Refining a minibinder against an ascorbate-specific PTS EIIA component

The starting design is a 66-residue minibinder that lays a beta sheet against the ascorbate-specific PTS system EIIA component from Eubacteriales. All structures and outcomes here are computed, so experiments could tell a different story.

Target sequence: MITKYLEDQIQVLDTVGTWEESIEVAAQQLLKKNYITPNYVKSMIENINTNGPYVVIMPEVAIPHSRPEEGAKKTTVSFLKINDAVSYPEGKMIKLIFVLAATDSDNHLELISSLTDLLMDAEKVERLKDAKTVEEIKEIVRSVEV

Starting design: EKNYYIFPLEVDKEYVTVAVLERKNGKIDVIGVVKFPKENAEKVFDSKDGEYGLSKVKDLSLLKIQ

Predicted starting complex, target first:
Amino acid sequence: MITKYLEDQIQVLDTVGTWEESIEVAAQQLLKKNYITPNYVKSMIENINTNGPYVVIMPEVAIPHSRPEEGAKKTTVSFLKINDAVSYPEGKMIKLIFVLAATDSDNHLELISSLTDLLMDAEKVERLKDAKTVEEIKEIVRSVEV
Amino acid sequence: EKNYYIFPLEVDKEYVTVAVLERKNGKIDVIGVVKFPKENAEKVFDSKDGEYGLSKVKDLSLLKIQ
Repeated sequence: MITKYLEDQIQVLDTVGTWEESIEVAAQQLLKKNYITPNYVKSMIENINTNGPYVVIMPEVAIPHSRPEEGAKKTTVSFLKINDAVSYPEGKMIKLIFVLAATDSDNHLELISSLTDLLMDAEKVERLKDAKTVEEIKEIVRSVEV
Repeated sequence: EKNYYIFPLEVDKEYVTVAVLERKNGKIDVIGVVKFPKENAEKVFDSKDGEYGLSKVKDLSLLKIQ
């Protein structure tokens, strides 16, 4: 259930300068809480530089992540909403960024299953793209209950 | 008919690794993890320009689920 992870880990910004910065900002609370290491952040960016923007899983939605051994200390998710979309490699415009970290493969798959439940609800995804405050986002995420 | 989707977990120089998801009665469950050669990505993802993404699976046999 991603709701419990996101409660304290939601941010909203008007803009960011670059796609790298968007990942750094989205991950910074996890870094401060020691849920991930600095190498984990570096690794997420390097994966995209090396392999392209495979983390863009649907229009305007990116899910940066890396392997546990790259520095995931806790299973967790953070969320950053950017009001003015940022350009990712290959011209992909992103407003919703979910950073995933998991300590093993089973936890990783559980996060993905839970996140996919949210993302398959087109109405909720559009509400997330339109939300302007952290409280609005919390309400939307809580509605994914069960 | 069941709805199957793939979620890209990892991409490296040679391979793509995906979670295979089943949507049944409004719920999403992971039913497998599949690794396949990167050159097959366009066919597997049914996408233009080698895009990866949350995609509906046309034919599960393309994934050779174990």

Target residues are labelled as such throughout; all others belong to the binder. On the first strand, Phe7 rests on target Ile63 and Ile112, Glu10 forms a salt bridge with target Arg67, and the backbones of Leu9 and Val11 hydrogen-bond to target His65 and Asn51. Leu21, Ile28, Val30 and Val33 cover the helical surface from target Leu109 to Asp117, while Leu54 pairs its backbone with that of target Ile57. Each candidate is built from the current lead and compared with it.

1. Phe7 to Thr, Leu9 to Tyr and Leu54 to Phe are predicted to impair binding. No reliable pose emerges, so the new contacts are unknown. Removing the ring from target Ile63 and Ile112 while enlarging two other interface residues may spoil the fit.

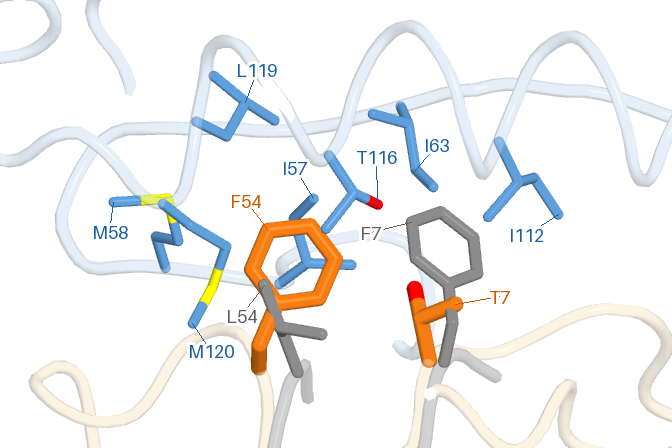
Leu54 to Phe and Phe7 to Thr near target Ile57, Ile63 and Ile112, with old side chains gray, new ones orange and target residues blue. Here and below, any dashes link polar atoms that lie close in one sampled model; the description keeps to bonds found in a majority of the models.

2. Leu54 to Ile leaves predicted binding essentially unchanged. Isoleucine keeps the backbone bond and packing with target Ile57 but lets go of target Thr116 and Met120, suggesting that those outer contacts matter little here. Leu54 stays.

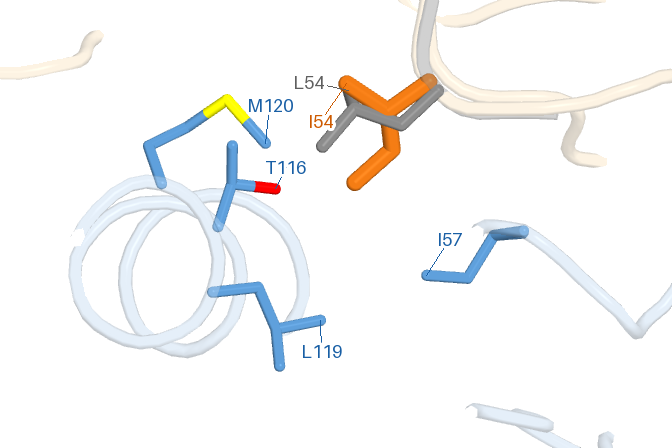
Leu54 to Ile beside target Ile57, Thr116 and Met120.

3. For Tyr5 to Ile, Arg23 to Phe, Gly26 to Lys and Gly53 to Leu, the predicted effect is negative. Ile5 and Phe23 both lie against target Met120, and Lys26 only grazes target Asp117. Leu53 takes over the hold on target Ile57 from Leu54, a shift that may be unfavorable.

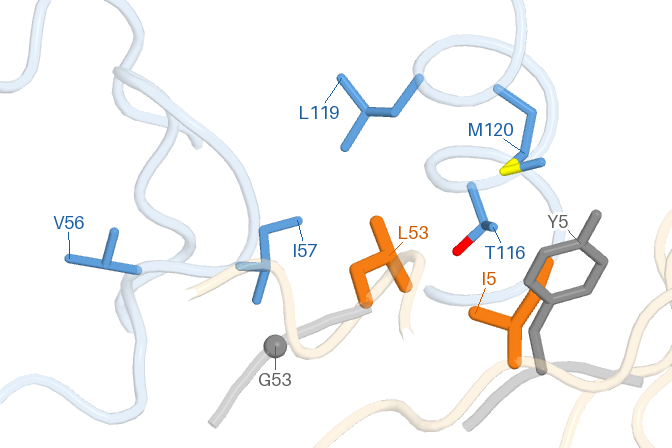
Gly53 to Leu and Tyr5 to Ile near target Ile57, Leu119 and Met120.

4. Phe7 to Ile, Glu10 to Thr, Asp12 to Ala and Ile28 to Leu are predicted to impair binding severely. The binder cannot be placed with confidence. Losing both the aromatic ring and the charge that pairs with target Arg67 is a plausible cause.

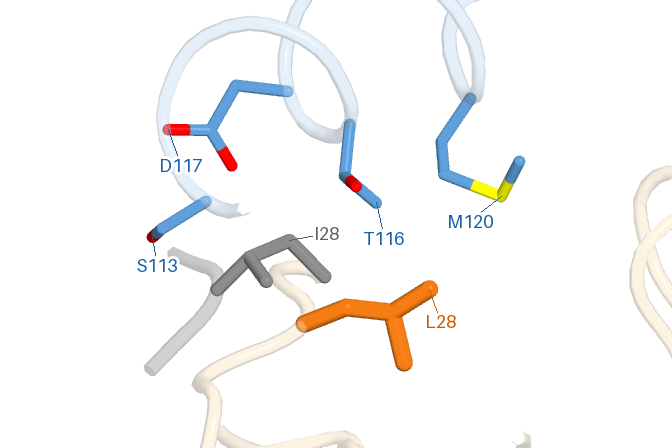
Ile28 to Leu beside target Ser113, Thr116 and Asp117.

5. With Leu9 to Arg, Val11 to Asn and Gly53 to Trp, the predicted effect is negative. Both first-strand backbone bonds survive, Arg9 adds a hydrogen bond to target Ser105, and Trp53 reaches target Ile57, though Tyr52 leaves target Tyr54. The cost of burying polar groups on hydrophobic surfaces may outweigh the gains.

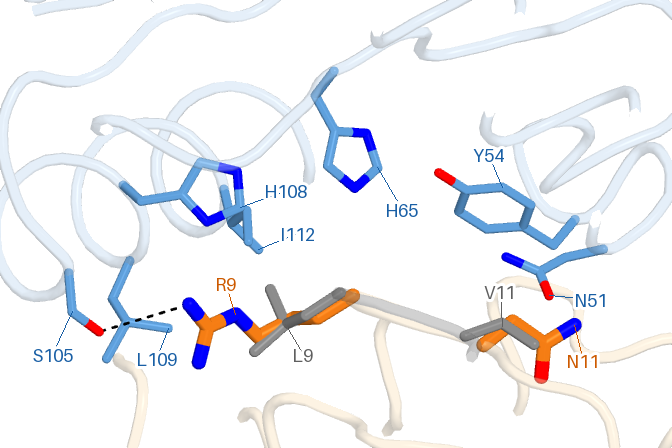
Leu9 to Arg and Val11 to Asn near target Asn51, His65 and Ser105.

6. Pro8 to His, Asp29 to Asn and Leu54 to Ile are predicted to impair binding. His8 makes a backbone bond to target His65 but gives up proline's packing on target Ile57, and Ile54 loses its backbone bond there. Since Ile54 alone is neutral, the other mutations or the combination seem responsible.

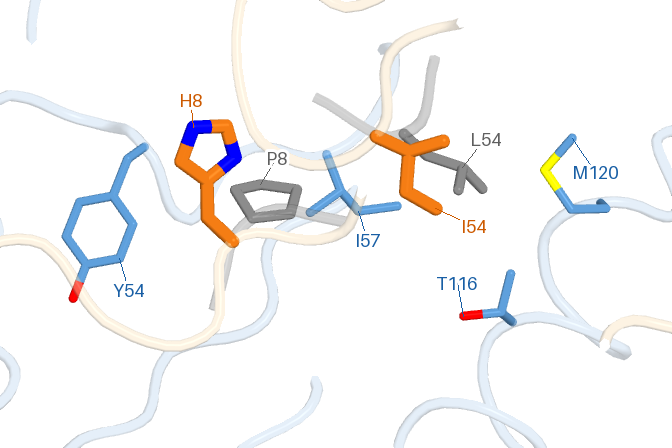
Leu54 to Ile and Pro8 to His near target Tyr54 and Ile57.

7. Ile28 to Thr is predicted to improve binding. Threonine still sits against target Ser113 and Thr116, and although the backbone bond to target Ser113 goes, its hydroxyl adds a hydrogen bond to target Asp117. Arg23 also forms a salt bridge with that aspartate. A small polar residue appears to suit this charged spot, and the candidate becomes the current lead.

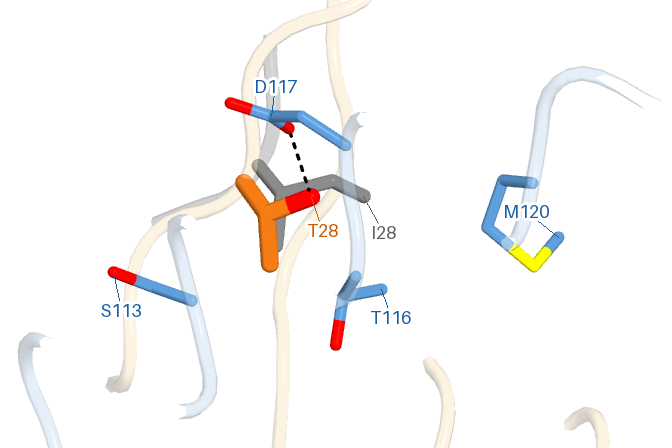
Ile28 to Thr beside target Ser113, Thr116 and Asp117.

8. Phe7 to Val, Pro8 to Tyr and Thr28 to Gln have a negative predicted effect. Val7 retains only target Ile112, and Tyr8 moves from target Ile57 to target Tyr54. The longer Gln28 bonds to target Thr116 instead of target Asp117, so polarity alone may not suffice there.

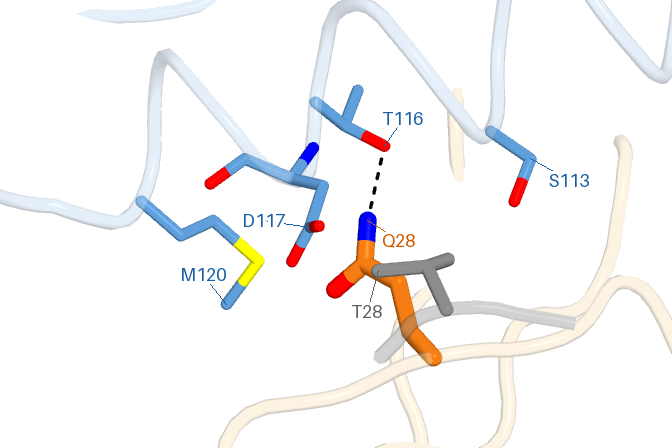
Thr28 to Gln beside target Thr116 and Asp117.

9. Val30 to Pro, Ile31 to Leu, Phe36 to Ile and Glu51 to Asp are predicted to improve binding. Pro30 keeps valine's contact with target Leu109, while Leu31 and Ile36 make no lasting target contact. Asp51 forms a salt bridge with target Lys92, albeit near the like-charged target Glu90, and Leu21 gains target Ile112. No single mutation can be credited, and all four enter the current lead.

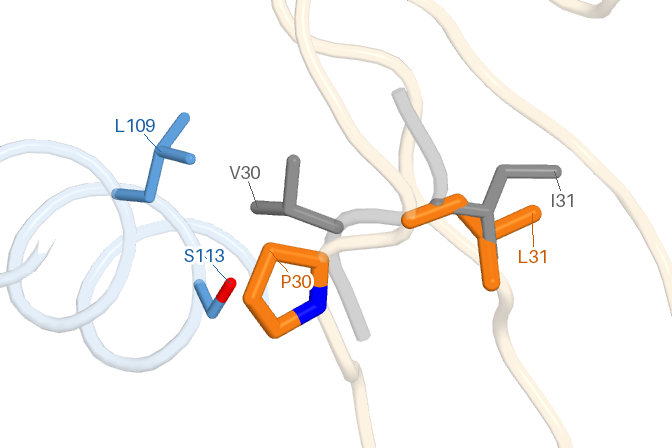
Val30 to Pro and Ile31 to Leu near target Leu109 and Ser113.

10. For Lys27 to Arg, Thr28 to Val, Val33 to Glu and Asp51 to Trp, the predicted effect is negative. Valine has threonine's shape without its hydroxyl, and the bonds from Thr28 and Arg23 to target Asp117 disappear. Glu33 puts a charge against hydrophobic target Leu109, while Trp51 replaces a salt bridge with packing. Any of these could contribute.

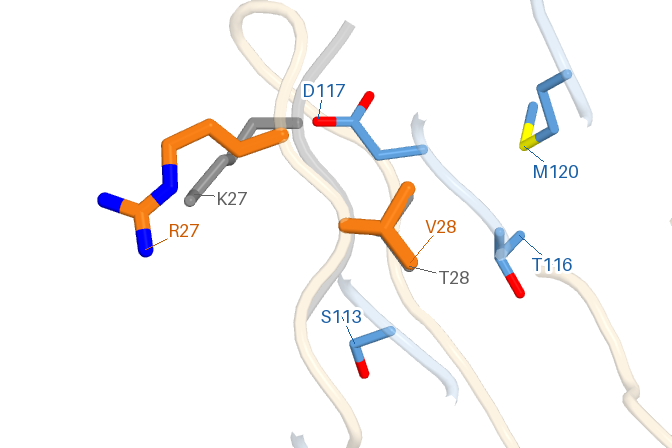
Thr28 to Val and Lys27 to Arg near target Thr116 and Asp117.

11. Leu60 to Ile has a neutral predicted effect. Neither side chain makes steady contact with the target from this loop, and the current lead keeps Leu60.

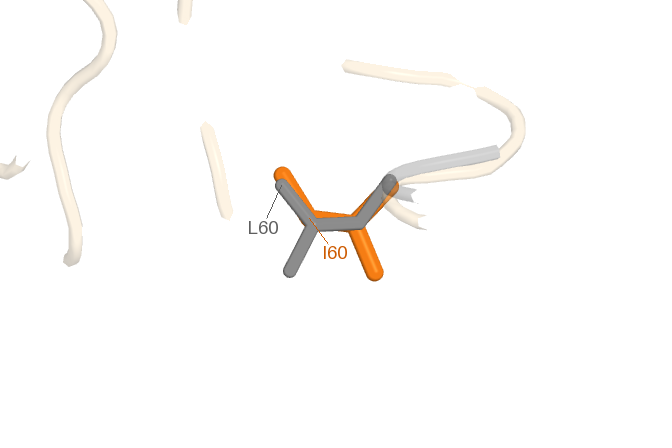
Leu60 to Ile, with no target residue close enough to be drawn.

12. Pro8 to Ala, Leu9 to Met, Glu10 to Arg and Ala19 to Leu are predicted to impair binding sharply. There is no trustworthy pose to inspect. Charge reversal is one likely reason, since a positive side chain replaces the salt-bridge partner of target Arg67.

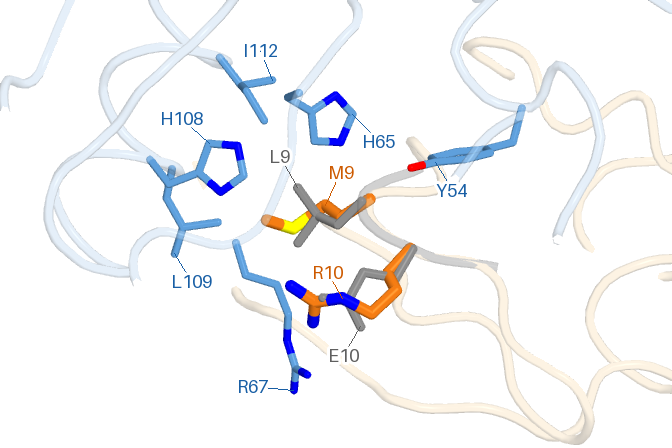
Leu9 to Met and Glu10 to Arg near target His65, Arg67 and Leu109.

13. With Pro8 to Ser, Val11 to Tyr, Asp12 to Phe and Lys27 to Arg, the predicted effect is strongly negative. Ser8 loses target Ile57, and Tyr11 touches target Asn51 and Tyr54 without valine's backbone bond. Arg27 gains a salt bridge to target Asp117, which apparently cannot offset the loosened first strand.

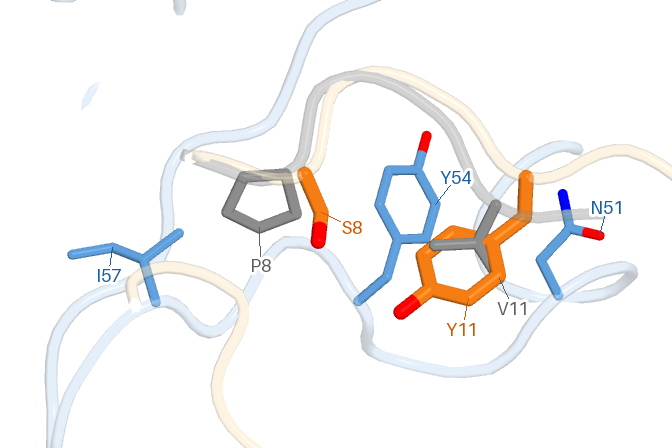
Val11 to Tyr and Pro8 to Ser near target Asn51, Tyr54 and Ile57.

14. Asp12 to Thr, Ser47 to Val and Leu62 to Lys are predicted to improve binding. Thr12 only brushes target Asn51, as aspartate does, and the other two make no steady target contact, so the benefit seems indirect. Phe7 and the Pro8 backbone now engage target His65, and Tyr15 hydrogen-bonds to target Arg67, though Leu54 loses its backbone bond. This candidate becomes the current lead.

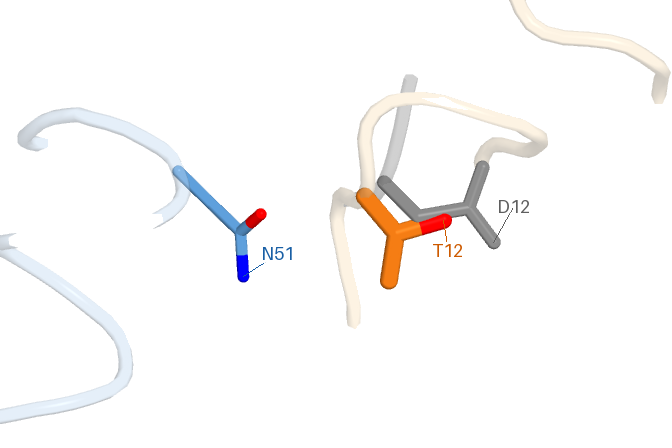
Asp12 to Thr beside target Asn51.

15. Phe7 to His, Val11 to Ile and Leu21 to Met have a large negative predicted effect. His7 hydrogen-bonds to target His65 but leaves target Ile57, and Met21 shifts from target Thr116 to target Ser113. The backbone bonds at positions 8 and 11 vanish, as does Tyr15's bond. Even modest changes of shape and polarity seem able to unseat this strand.

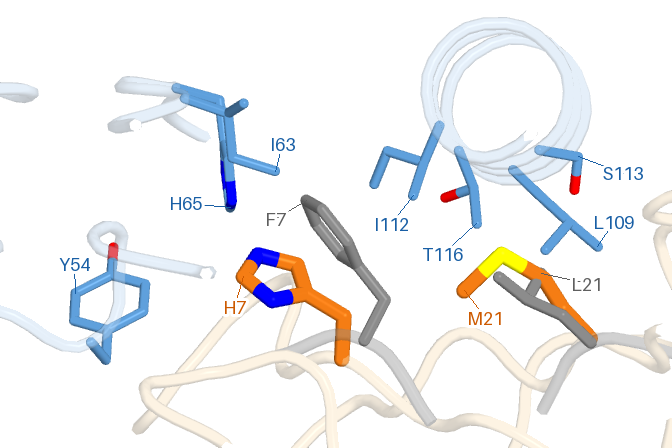
Phe7 to His and Leu21 to Met near target Ile63, His65 and Ile112.

16. Arg23 to Leu is predicted to impair binding. Leucine preserves the contact with target Met120 but cannot form the salt bridge to target Asp117. Thr28 gains bonds to target Ser113, while Pro8 and Val11 lose their backbone bonds. This lone mutation suggests that arginine's charge helps position the whole sheet.

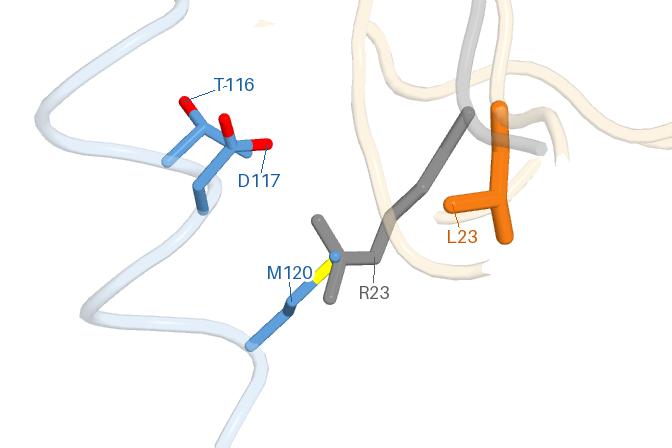
Arg23 to Leu beside target Asp117 and Met120.

17. For Val11 to Leu, Lys13 to Trp and Leu21 to Lys, the predicted effect is strongly negative. The pose is too uncertain to read. Lysine would bring a charge to where Leu21 covers target Ile112 and Thr116, which may be costly.

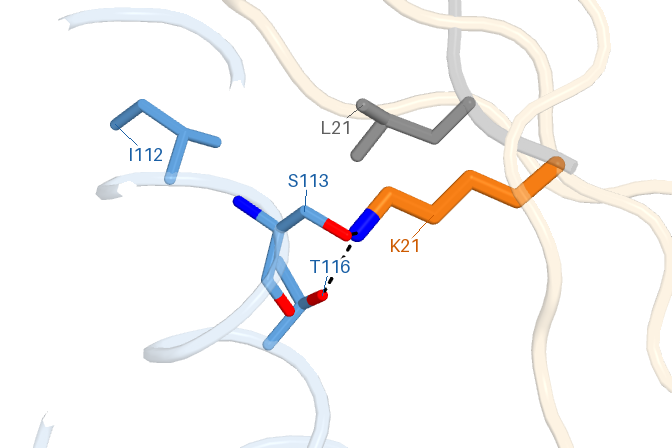
Leu21 to Lys beside target Ile112 and Thr116.

18. Thr12 to Asp, Asn25 to Asp, Val33 to Thr and Asp51 to Glu are predicted to impair binding greatly. Thr33 still meets target Leu109, and Glu51 pairs with target Lys92 close to target Glu90. The Phe7, Pro8 and Tyr15 contacts gained in candidate 14 are lost, hinting that position 12 matters, though no candidate tests it alone.

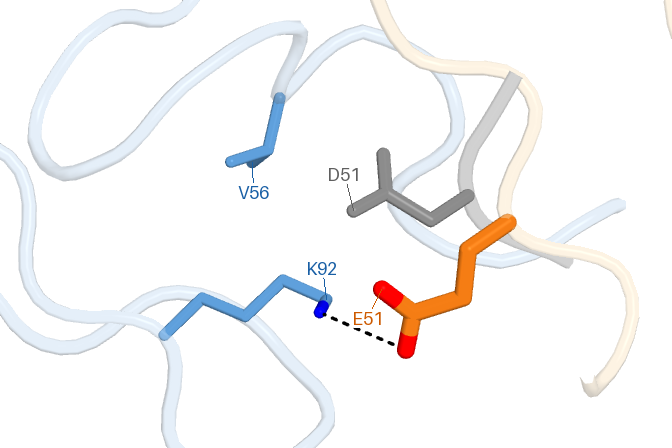
Asp51 to Glu near target Val56 and Lys92.

19. Thr28 to Lys, Pro30 to Ile and Gly32 to Ala have a strongly negative predicted effect. No dependable pose is found. Lysine could in principle complement target Asp117, but three larger side chains may crowd this strand against the helix.

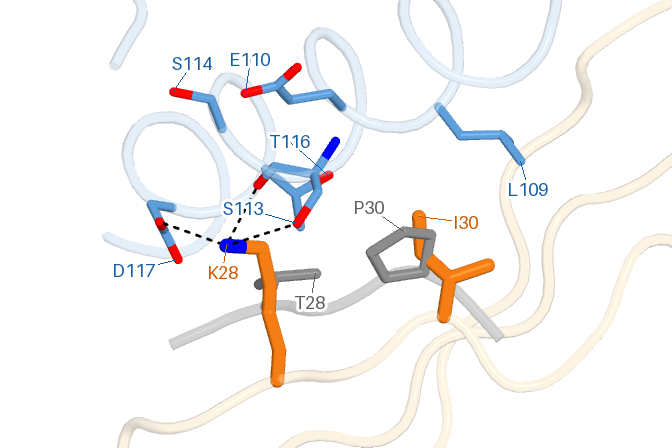
Thr28 to Lys and Pro30 to Ile near target Leu109, Ser113 and Asp117.

The best design is candidate 14, which also carries the mutations of candidates 7 and 9. It is predicted to bind far better than the start, with a confidently modelled interface.

Final design: EKNYYIFPLEVTKEYVTVAVLERKNGKTDPLGVVKIPKENAEKVFDVKDGDYGLSKVKDLSKLKIQ

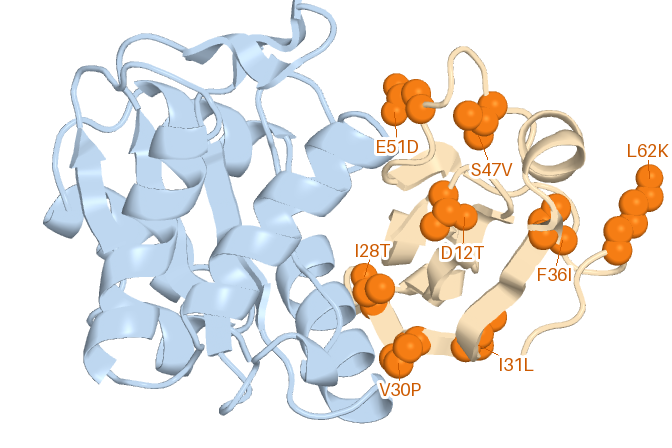
The final complex, with the target pale blue, the binder pale orange and side chains that differ from the start as orange spheres.

The predictions favor a hydrophobic center with well-matched polar edges. Phe7 and Pro8 cover the patch around target Ile57, Ile63 and Ile112, supported by Leu21 and Leu54, while compact, nonpolar Pro30 and Val33 meet target Leu109. Backbone bonds from positions 8, 9 and 11 hold target His65 and Asn51, with valine favored at 11. At one edge, target Arg67 takes acidic Glu10 and a hydrogen bond from Tyr15. At the other, target Asp117 takes a short hydroxyl side chain at 28 and arginine at 23, which joins Tyr5 on target Met120.

The predictions disfavor replacing Phe7 or Pro8, removing those polar partners, placing charges on the hydrophobic surface, and enlarging residues at 11, 28 or 53. The evidence is clearest for Thr28 and Arg23, each tested alone; the other preferences are inferred mostly from mutations made together.